# Side-chain edits in a minibinder modelled against a *Sphaerobolus stellatus* lectin domain

The starting design is a helical minibinder of 87 residues that lays its third helix across strands and loops of the target, a CCL2-like lectin domain-containing protein from *Sphaerobolus stellatus*. All structures and effects of sequence changes are inferred by computation, and none is measured.

Target sequence: MQFLYIFTAFLLAPQVSFSLVTSPADGHYAILNAIISPQGSPVAITFNGNGNAAIVTPFIPGALNQTWTLTSASATTQTVHSTLNGLEVQPATGGDFIIVATPAGNAWTITTGTYTLIQNTRNTTSVGVAASTSGETVTIISGSGTSRERWVLLPV

Starting design: EEEVTLEELKEELRGFIKEVIKFLKNKELRKYFKEVLENKEFLDDEDRMQEVIVLAWAALEVYNRSPELMRSFKRFVKRFLRFRKKR

Co-folded model of the target and the binder:
Amino acid sequence: MQFLYIFTAFLLAPQVSFSLVTSPADGHYAILNAIISPQGSPVAITFNGNGNAAIVTPFIPGALNQTWTLTSASATTQTVHSTLNGLEVQPATGGDFIIVATPAGNAWTITTGTYTLIQNTRNTTSVGVAASTSGETVTIISGSGTSRERWVLLPV
Amino acid sequence: EEEVTLEELKEELRGFIKEVIKFLKNKELRKYFKEVLENKEFLDDEDRMQEVIVLAWAALEVYNRSPELMRSFKRFVKRFLRFRKKR
Repeated sequence: MQFLYIFTAFLLAPQVSFSLVTSPADGHYAILNAIISPQGSPVAITFNGNGNAAIVTPFIPGALNQTWTLTSASATTQTVHSTLNGLEVQPATGGDFIIVATPAGNAWTITTGTYTLIQNTRNTTSVGVAASTSGETVTIISGSGTSRERWVLLPV
Repeated sequence: EEEVTLEELKEELRGFIKEVIKFLKNKELRKYFKEVLENKEFLDDEDRMQEVIVLAWAALEVYNRSPELMRSFKRFVKRFLRFRKKR
């Protein structure tokens, strides 16, 4: 009785949307931290110079230094580039932060669902911040899915 | 003590989402916000509520043409932040 089992399981379990864990569409995005800054504005991942760590700053509509291009690299991974200049988001060598530098094909597992996570493909760590405060460095964190490593993708 | 409940904030946010949908042209954003409204339990989680607030704020910054709606939304956010701080 396959149909009856499926129906019963559906009624007894929390409803999970079939679109909860998917990759975002390729395109241009502002990438906003899911935590509202204590100063009362959203903060967005911001290009901070070639080879430098990315930071978060208050979201400014249309800001080119806050616009990122997501491009499929495989069925489950995407590269992330500054839409302004084509530099690539990469894990820093020798540090727990991301840099924006010359493209090297660094792909990320970006999943949307209950929360958006930007995960390193080589381990369970993910992109986050120590605080949702202007000027904070965008870091690589444990990947446990805490609110500091959750993002909101605004198509732009 | 002035106690703002999560349920009260949830209902206010749902009201703002209904207003935001009226002026959104982006089909993906409209679909997302409609899905939030259709799932009554989505906003029961404070972290999910915060994510929706961030997205609604960003959408308002980009697309909203009503200064009154933006001011009202910002007042709501301040109430949410006070609620978050007390917890």

Helix 3 runs from the target's Tyr115 and Arg150, over a largely nonpolar patch formed by Leu32, Ala34, Val152 and Leu154, to Phe59 and Pro61. Helices 3 and 4 together cradle the target's Ile36, while helix 2 reaches its Leu154 and Pro155. Each design is made from, and compared with, the best so far, called the template.

## 1. p.Gln50Ala

The binder's Gln50, in helix 3, packs against the target's Ile35 and Ile36 and hydrogen-bonds to the Ile36 backbone. The p.Gln50Ala variant looks like a worse binder than the template in the prediction.

Ala50 touches only Ile36, and the binder's Arg84 also loses its hydrogen bond to that residue's backbone. A methyl group cannot hydrogen-bond, so the target loop is probably less well anchored.

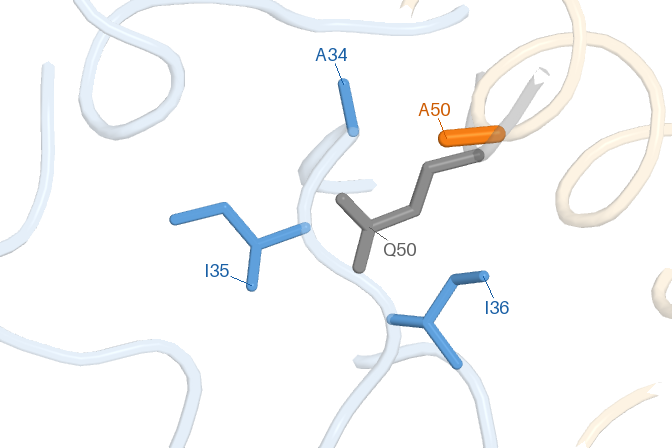
Close-up of p.Gln50Ala with the old side chain in gray, the new one in orange and the target's Ala34, Ile35 and Ile36 in blue. The close-ups each come from a single predicted structure, whose polar contacts are dashed; a bond that most other predictions lack is treated as absent in the text.

## 2. p.Glu28Phe/p.Asp47Arg/p.Glu51Arg

The binder's Glu28, in helix 2, grazes the target's Ala25. In helix 3, Asp47 forms a salt bridge with the target's Arg150, and Glu51 lies against its Ala34 and Val152. In comparison to the template, this design shows a large loss of predicted affinity.

The binder shifts. Phe28 meets the target's Pro155, and the arginines make contacts around its Thr114 and Tyr115, but Arg47 now puts a positive charge near Arg150. Trading a salt bridge for repulsion is a plausible cause, though no edit is isolated.

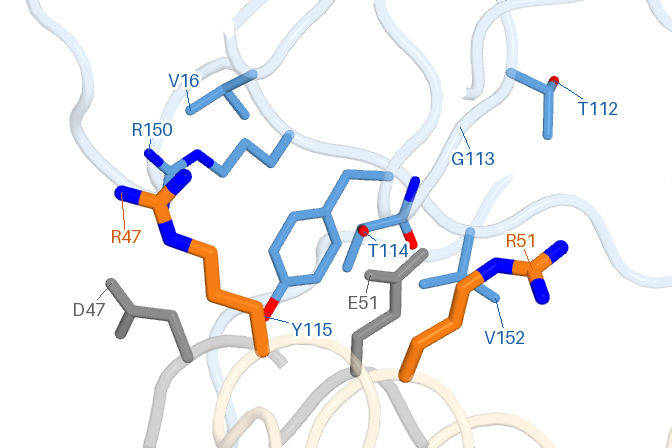
Close-up of p.Asp47Arg/p.Glu51Arg with the target's Thr114, Tyr115, Arg150 and Val152.

## 3. p.Glu51Tyr/p.Val54Arg/p.Arg84Trp

The binder's Glu51 and Val54 share the target's Ala34 and Val152, and Val54 also touches its Leu32. Arg84, in helix 4, hydrogen-bonds to the target's Ile36 backbone. Should these edits be adopted, the target is expected to be held far more weakly.

No reliable bound arrangement emerges, so new contacts cannot be assigned. A long, charged side chain at position 54 probably suits the nonpolar patch poorly, but either aromatic edit could also contribute.

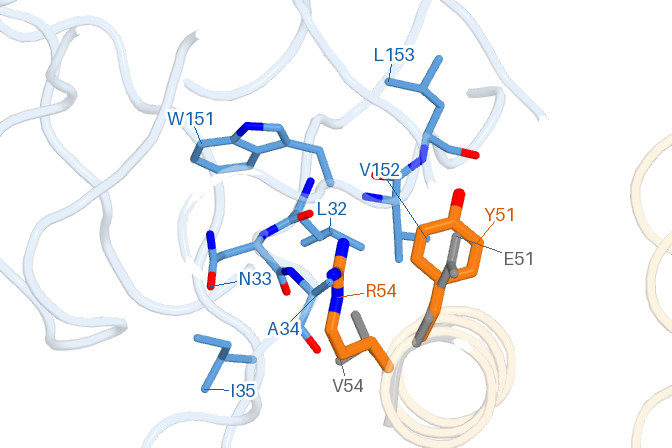
Close-up of p.Glu51Tyr/p.Val54Arg, laid onto the template's pose, with the target's Leu32, Ala34 and Val152.

## 4. p.Val54Ala/p.Leu55Met/p.Phe80Tyr

The binder's Val54 sits on the nonpolar patch, Leu55 covers the target's Val152 and Leu154, and Phe80, in helix 4, rests on its Ile36. The predicted effect on binding is an impairment.

Met55 keeps the leucine's partners, but Ala54 only skims the surface and Tyr80 has no stable contact. Thinner nonpolar packing at either of those two positions may account for the loss.

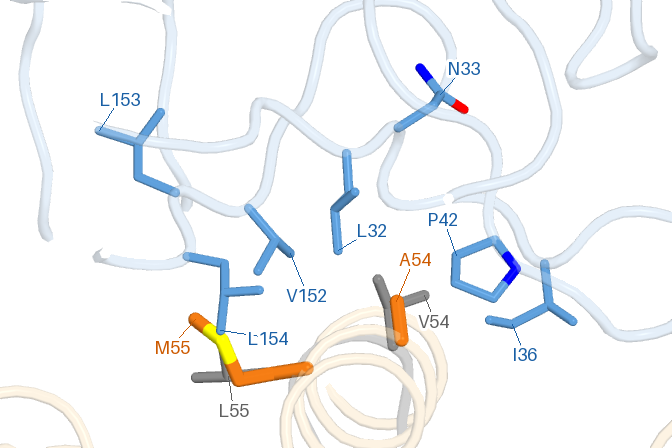
Close-up of p.Val54Ala/p.Leu55Met with the target's Leu32, Ile36, Val152 and Leu154.

## 5. p.Ala58Arg

The binder's Ala58, in helix 3, packs against the target's Phe59 and Leu154. Predicted affinity after p.Ala58Arg is sharply reduced.

The binder cannot be placed on the target with confidence. The likely reason is that a space suited to a methyl group has no room for arginine, and its nonpolar walls offer the charge no partner.

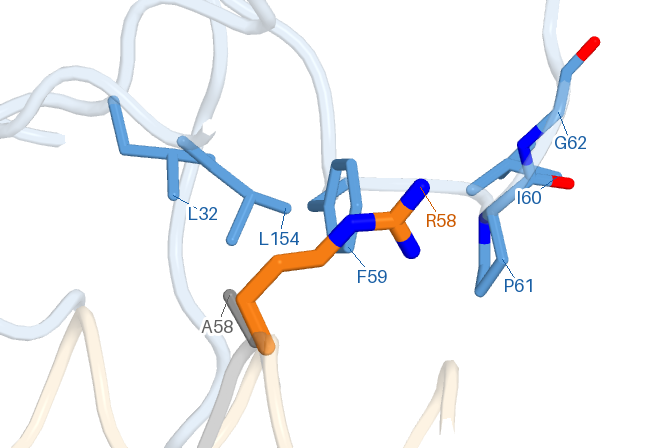
Close-up of p.Ala58Arg, laid onto the template's pose, with the target's Leu32, Phe59, Pro61 and Leu154.

## 6. p.Ile53Phe

The binder's Ile53 is one of the helix 3 side chains surrounding the target's Ile36. The modelled p.Ile53Phe variant looks like a worse binder than the template.

Phe53 touches the same residue and gains no other partner. Farther away, the binder's Leu29 leaves the target's Pro155, while its Tyr63 gains a hydrogen bond to that proline's backbone. The ring may fit less neatly, but the contacts give no clear explanation.

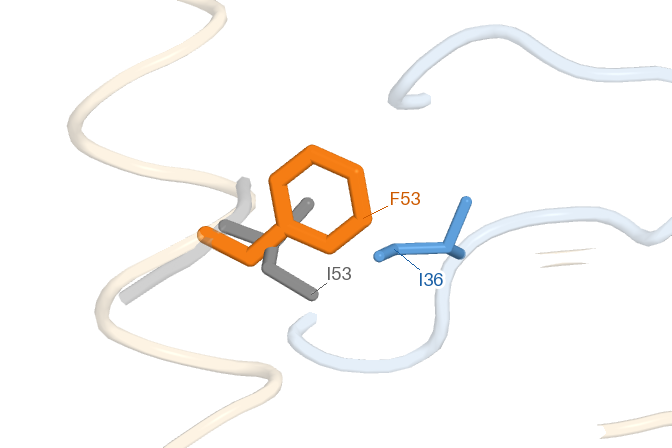
Close-up of p.Ile53Phe with the target's Ile36.

## 7. p.Ala58Leu

This edit replaces the binder's Ala58, which faces the target's Phe59 and Leu154, with a larger nonpolar residue. In comparison to the template, the binder carrying p.Ala58Leu shows a large drop in computed affinity.

Leu58 keeps both partners and adds the target's Leu32, yet the whole binder moves and its Leu29 loses the target's Pro155. Since leucine and arginine both fare badly, bulk is the likely problem, even without a charge.

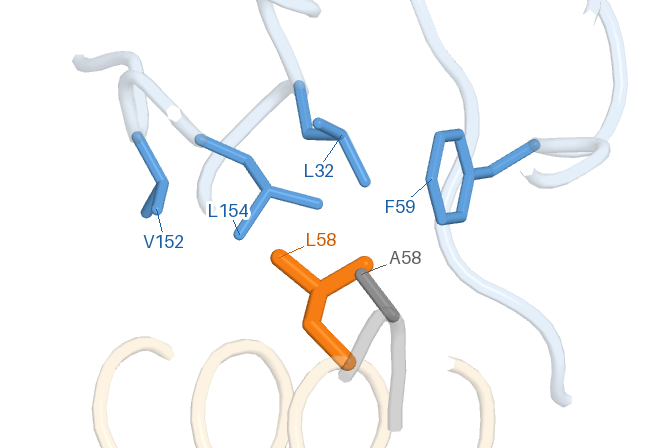
Close-up of p.Ala58Leu with the target's Leu32, Phe59, Val152 and Leu154.

## 8. p.Leu29Val/p.Ile53Ala/p.Val54Ile

The binder's Leu29, in helix 2, touches the target's Leu154 and Pro155. Ile53 meets the target's Ile36, and Val54 its Leu32, Ala34 and Val152. Should these edits be adopted, the target is predicted to be held about equally tightly.

Val29 keeps only Pro155 and Ala53 hardly reaches Ile36, whereas Ile54 extends to the target's Ile35, Ile36 and Pro42. Its broader packing may offset the two smaller side chains. The template is retained.

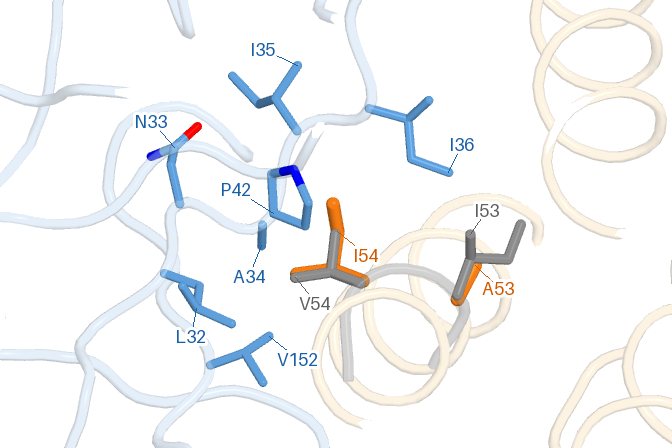
Close-up of p.Ile53Ala/p.Val54Ile with the target's Leu32, Ala34, Ile35, Ile36, Pro42 and Val152.

## 9. p.Val54Ile/p.Ala58Phe/p.Val62Phe

These positions line one face of binder helix 3: Val54 on the nonpolar patch, Ala58 on the target's Phe59 and Leu154, and Val62 on its Phe59 and Pro61. The predicted effect on binding is a severe impairment.

The modelling finds no dependable complex. Ile54 is tolerated in design 8, so suspicion falls on the rings. Phe58 fits the pattern of crowding at that position, although Phe62 may add to it.

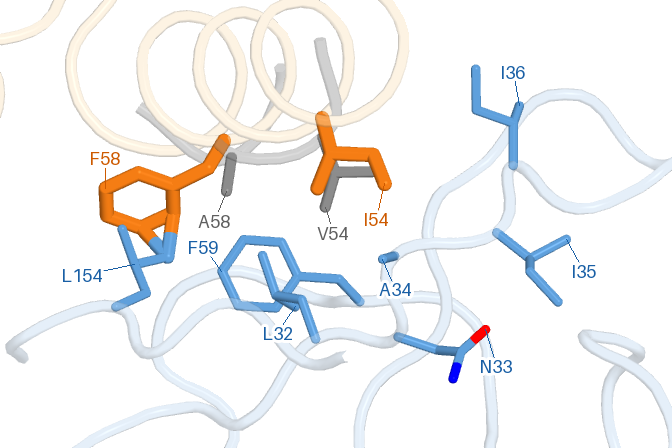
Close-up of p.Val54Ile/p.Ala58Phe with the target's Leu32, Ala34, Ile36, Phe59 and Leu154.

## 10. p.Gln50Glu

The binder's Gln50 lies along the target's Ile35 and Ile36 and hydrogen-bonds to the Ile36 backbone. Predicted affinity after p.Gln50Glu is improved, and this design becomes the template.

Glu50 preserves all these contacts. A carboxylate may accept a backbone hydrogen bond more strongly than an amide does, though the contacts alone do not explain the gain. The binder's Asp45 and Arg48 lose the target's Tyr115, as they do in several poorer designs, which suggests that those contacts are dispensable.

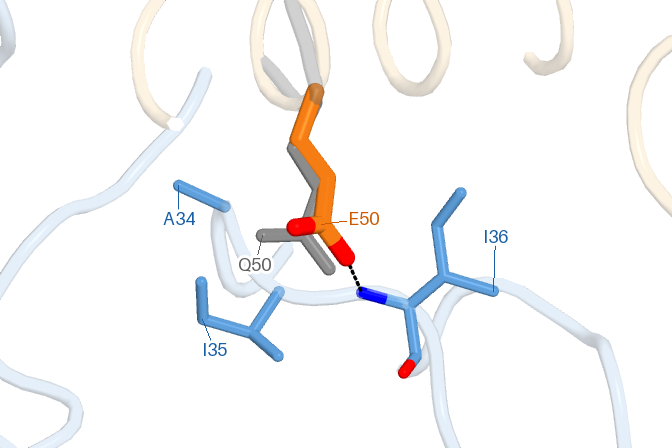
Close-up of p.Gln50Glu with the target's Ala34, Ile35 and Ile36.

## 11. p.Ala59Ser

The binder's Ala59, in helix 3, only brushes the target's Leu154. In the prediction, p.Ala59Ser looks like neither a better nor a worse binder than the template.

Ser59 makes the same marginal contact, so its hydroxyl probably has little to gain or disturb. The edit is not kept.

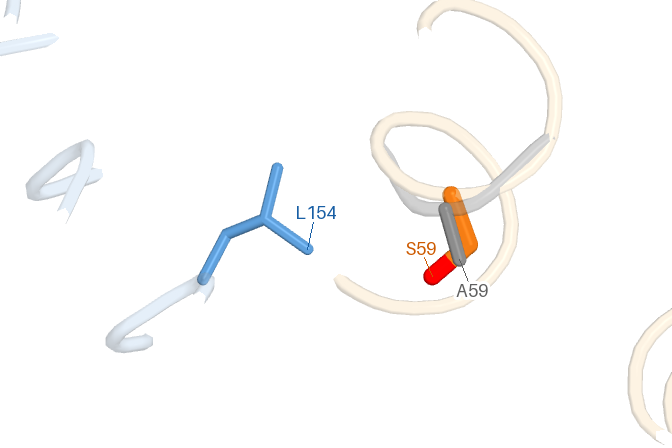
Close-up of p.Ala59Ser with the target's Leu154.

## 12. p.Glu50Ile

The template's Glu50 combines packing on the target's Ile35 and Ile36 with a hydrogen bond to the Ile36 backbone. In comparison to the template, the binder carrying p.Glu50Ile shows a steep loss of predicted affinity.

Ile50 retains only the packing on Ile36. The binder shifts, and its Asn26 and Leu29 leave the target's Pro155. Together with Ala50, this suggests that the position needs a side-chain hydrogen bond, even though its target neighbours are isoleucines.

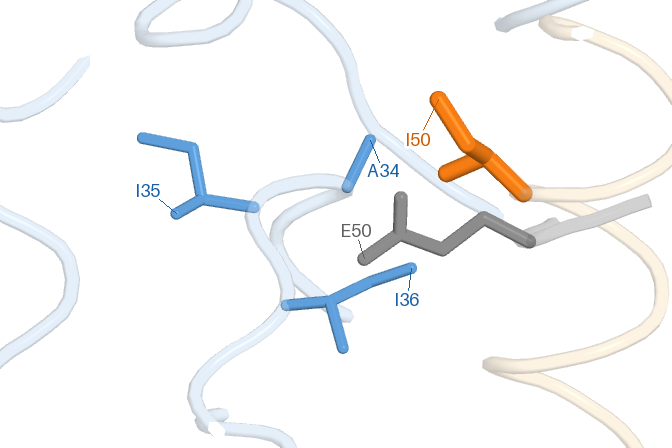
Close-up of p.Glu50Ile with the target's Ala34, Ile35 and Ile36.

## 13. p.Glu51Phe

The binder's Glu51 rests against the target's Ala34 and Val152. Should p.Glu51Phe be adopted, the target is expected to be held more weakly.

Phe51 keeps Val152 but exchanges Ala34 for the target's Thr114 and Tyr115. The binder's Leu55 loses the target's Leu154, and its Ala58 loses a contact that the template makes with the target's Leu32. The ring may disturb the seating of helix 3, and removing a negative charge near the target's Arg150 could also matter.

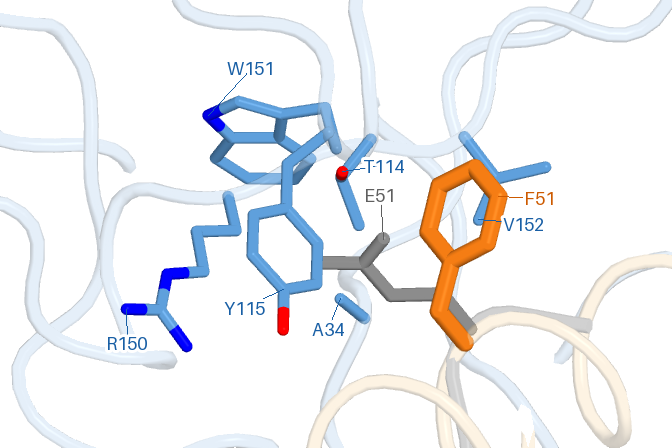
Close-up of p.Glu51Phe with the target's Ala34, Thr114, Tyr115, Arg150 and Val152.

## 14. p.Leu9Ala/p.Glu61Leu/p.Lys85Arg

The binder's Glu61, in helix 3, packs against the target's Phe59 and Pro61. Leu9 in helix 1 and Lys85 in helix 4 have no lasting target contact. The predicted effect on binding is an impairment.

Leu61 keeps both partners, and the other two positions remain out of contact. The binder's Ala58 loses the target's Leu32, and its Arg84 loses the hydrogen bond to the target's Ile36. These indirect losses cannot be traced to one edit.

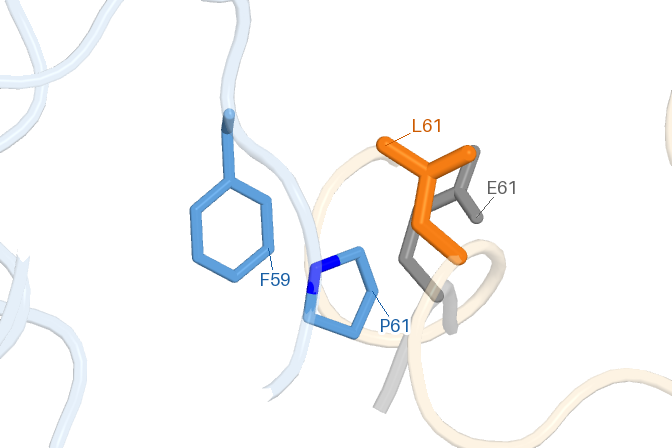
Close-up of p.Glu61Leu with the target's Phe59 and Pro61.

## 15. p.Glu51Ile/p.Ala58Phe/p.Phe80Ile

The binder's Glu51 touches the target's Ala34 and Val152, Ala58 its Leu32, Phe59 and Leu154, and Phe80 its Ile36. Predicted affinity after these edits is greatly reduced.

No trustworthy binding position is found. Crowding by Phe58 would agree with every other enlargement at that position, but Ile51 and Ile80 may share responsibility.

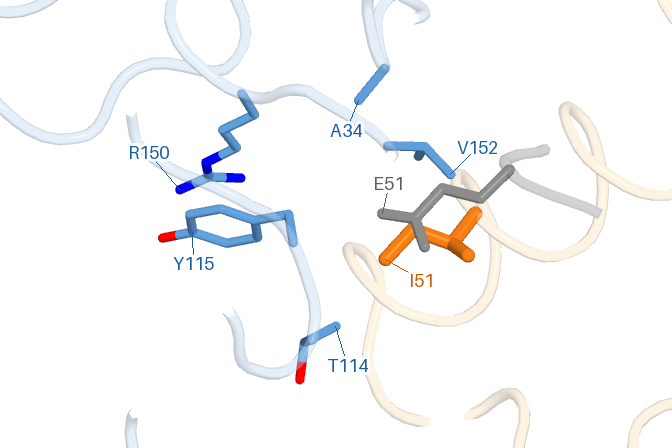
Close-up of p.Glu51Ile with the target's Ala34, Thr114, Tyr115, Arg150 and Val152.

## 16. p.Leu55Arg/p.Trp57Tyr/p.Ala58Gly

In binder helix 3, Leu55 covers the target's Val152 and Leu154, Trp57 lies along its Gly40, Ser41 and Pro42, and Ala58 meets its Leu32, Phe59 and Leu154. The modelled variant looks like a better binder than the template and replaces it.

Each new residue touches less: Arg55 keeps Val152, Tyr57 keeps Ser41 and Pro42, and Gly58 just grazes its neighbours. However, the binder's Val54 gains the target's Pro42, and Val77 in helix 4 gains its Ile36 and Gly40. Reduced bulk at 57 and 58 may let the helices settle more comfortably, but no edit can be credited alone.

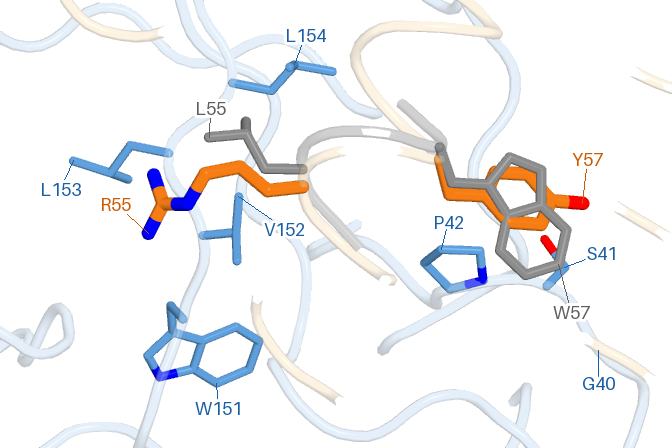
Close-up of p.Leu55Arg/p.Trp57Tyr with the target's Gly40, Ser41, Pro42, Val152 and Leu154.

## 17. p.Lys78Gln

The binder's Lys78, in helix 4, makes no persistent contact with the target. In comparison to the template, the binder carrying p.Lys78Gln shows essentially no change in predicted affinity.

Gln78 hydrogen-bonds to the backbone of the target's Gln39. At the rim of the interface, such a bond may do little more than replace one to water. The edit is not kept.

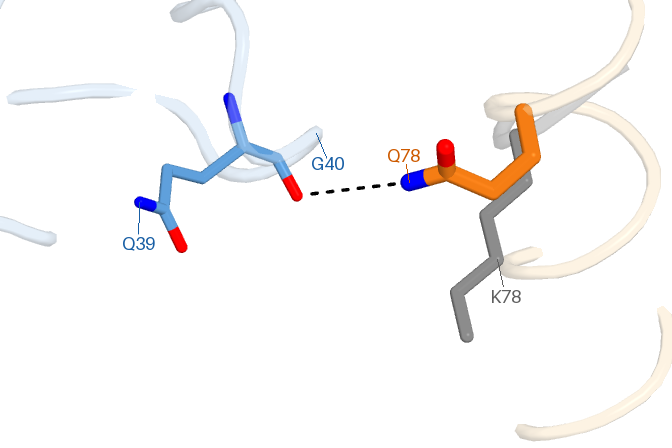
Close-up of p.Lys78Gln with the target's Gln39 and Gly40.

## The resulting design

Design 16 is the best overall, carrying p.Gln50Glu/p.Leu55Arg/p.Trp57Tyr/p.Ala58Gly. It is predicted to bind better than the starting design, and its interface is modelled with confidence.

Final sequence: EEEVTLEELKEELRGFIKEVIKFLKNKELRKYFKEVLENKEFLDDEDRMEEVIVRAYGALEVYNRSPELMRSFKRFVKRFLRFRKKR

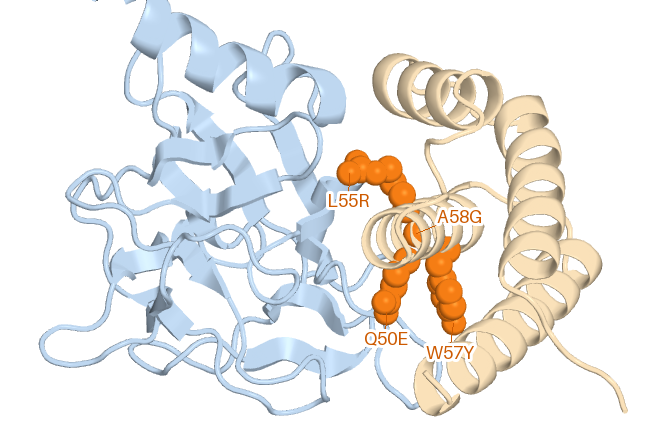
The whole final complex, with the target in pale blue, the binder in pale orange and the side chains that differ from the start as orange spheres.

## What the predictions favor

The predictions favor a binder that surrounds the target's Ile36 with nonpolar side chains, here Ile53, Val54, Val77, Phe80 and Leu81, and hydrogen-bonds to its backbone from positions 50 and 84. At binder position 50, glutamate does better than glutamine, and both do better than alanine or isoleucine.

Along helix 3, the predictions favor valine or isoleucine at 54 over the target's Leu32, Ala34 and Val152, and a very small residue, alanine or glycine, at 58. Glu51 outperforms every design that replaces it. Arg55 and Tyr57 are supported only together with Gly58. The binder's Glu61 and Val62 cover the target's Phe59, while its Leu29 and Tyr63 meet the target's Pro155.

The clearest things to avoid are bulk at binder position 58, loss of the hydrogen bond at 50, and phenylalanine at 51 or 53. Evidence from combined edits also argues against arginine at 54 and a positive charge facing the target's Arg150.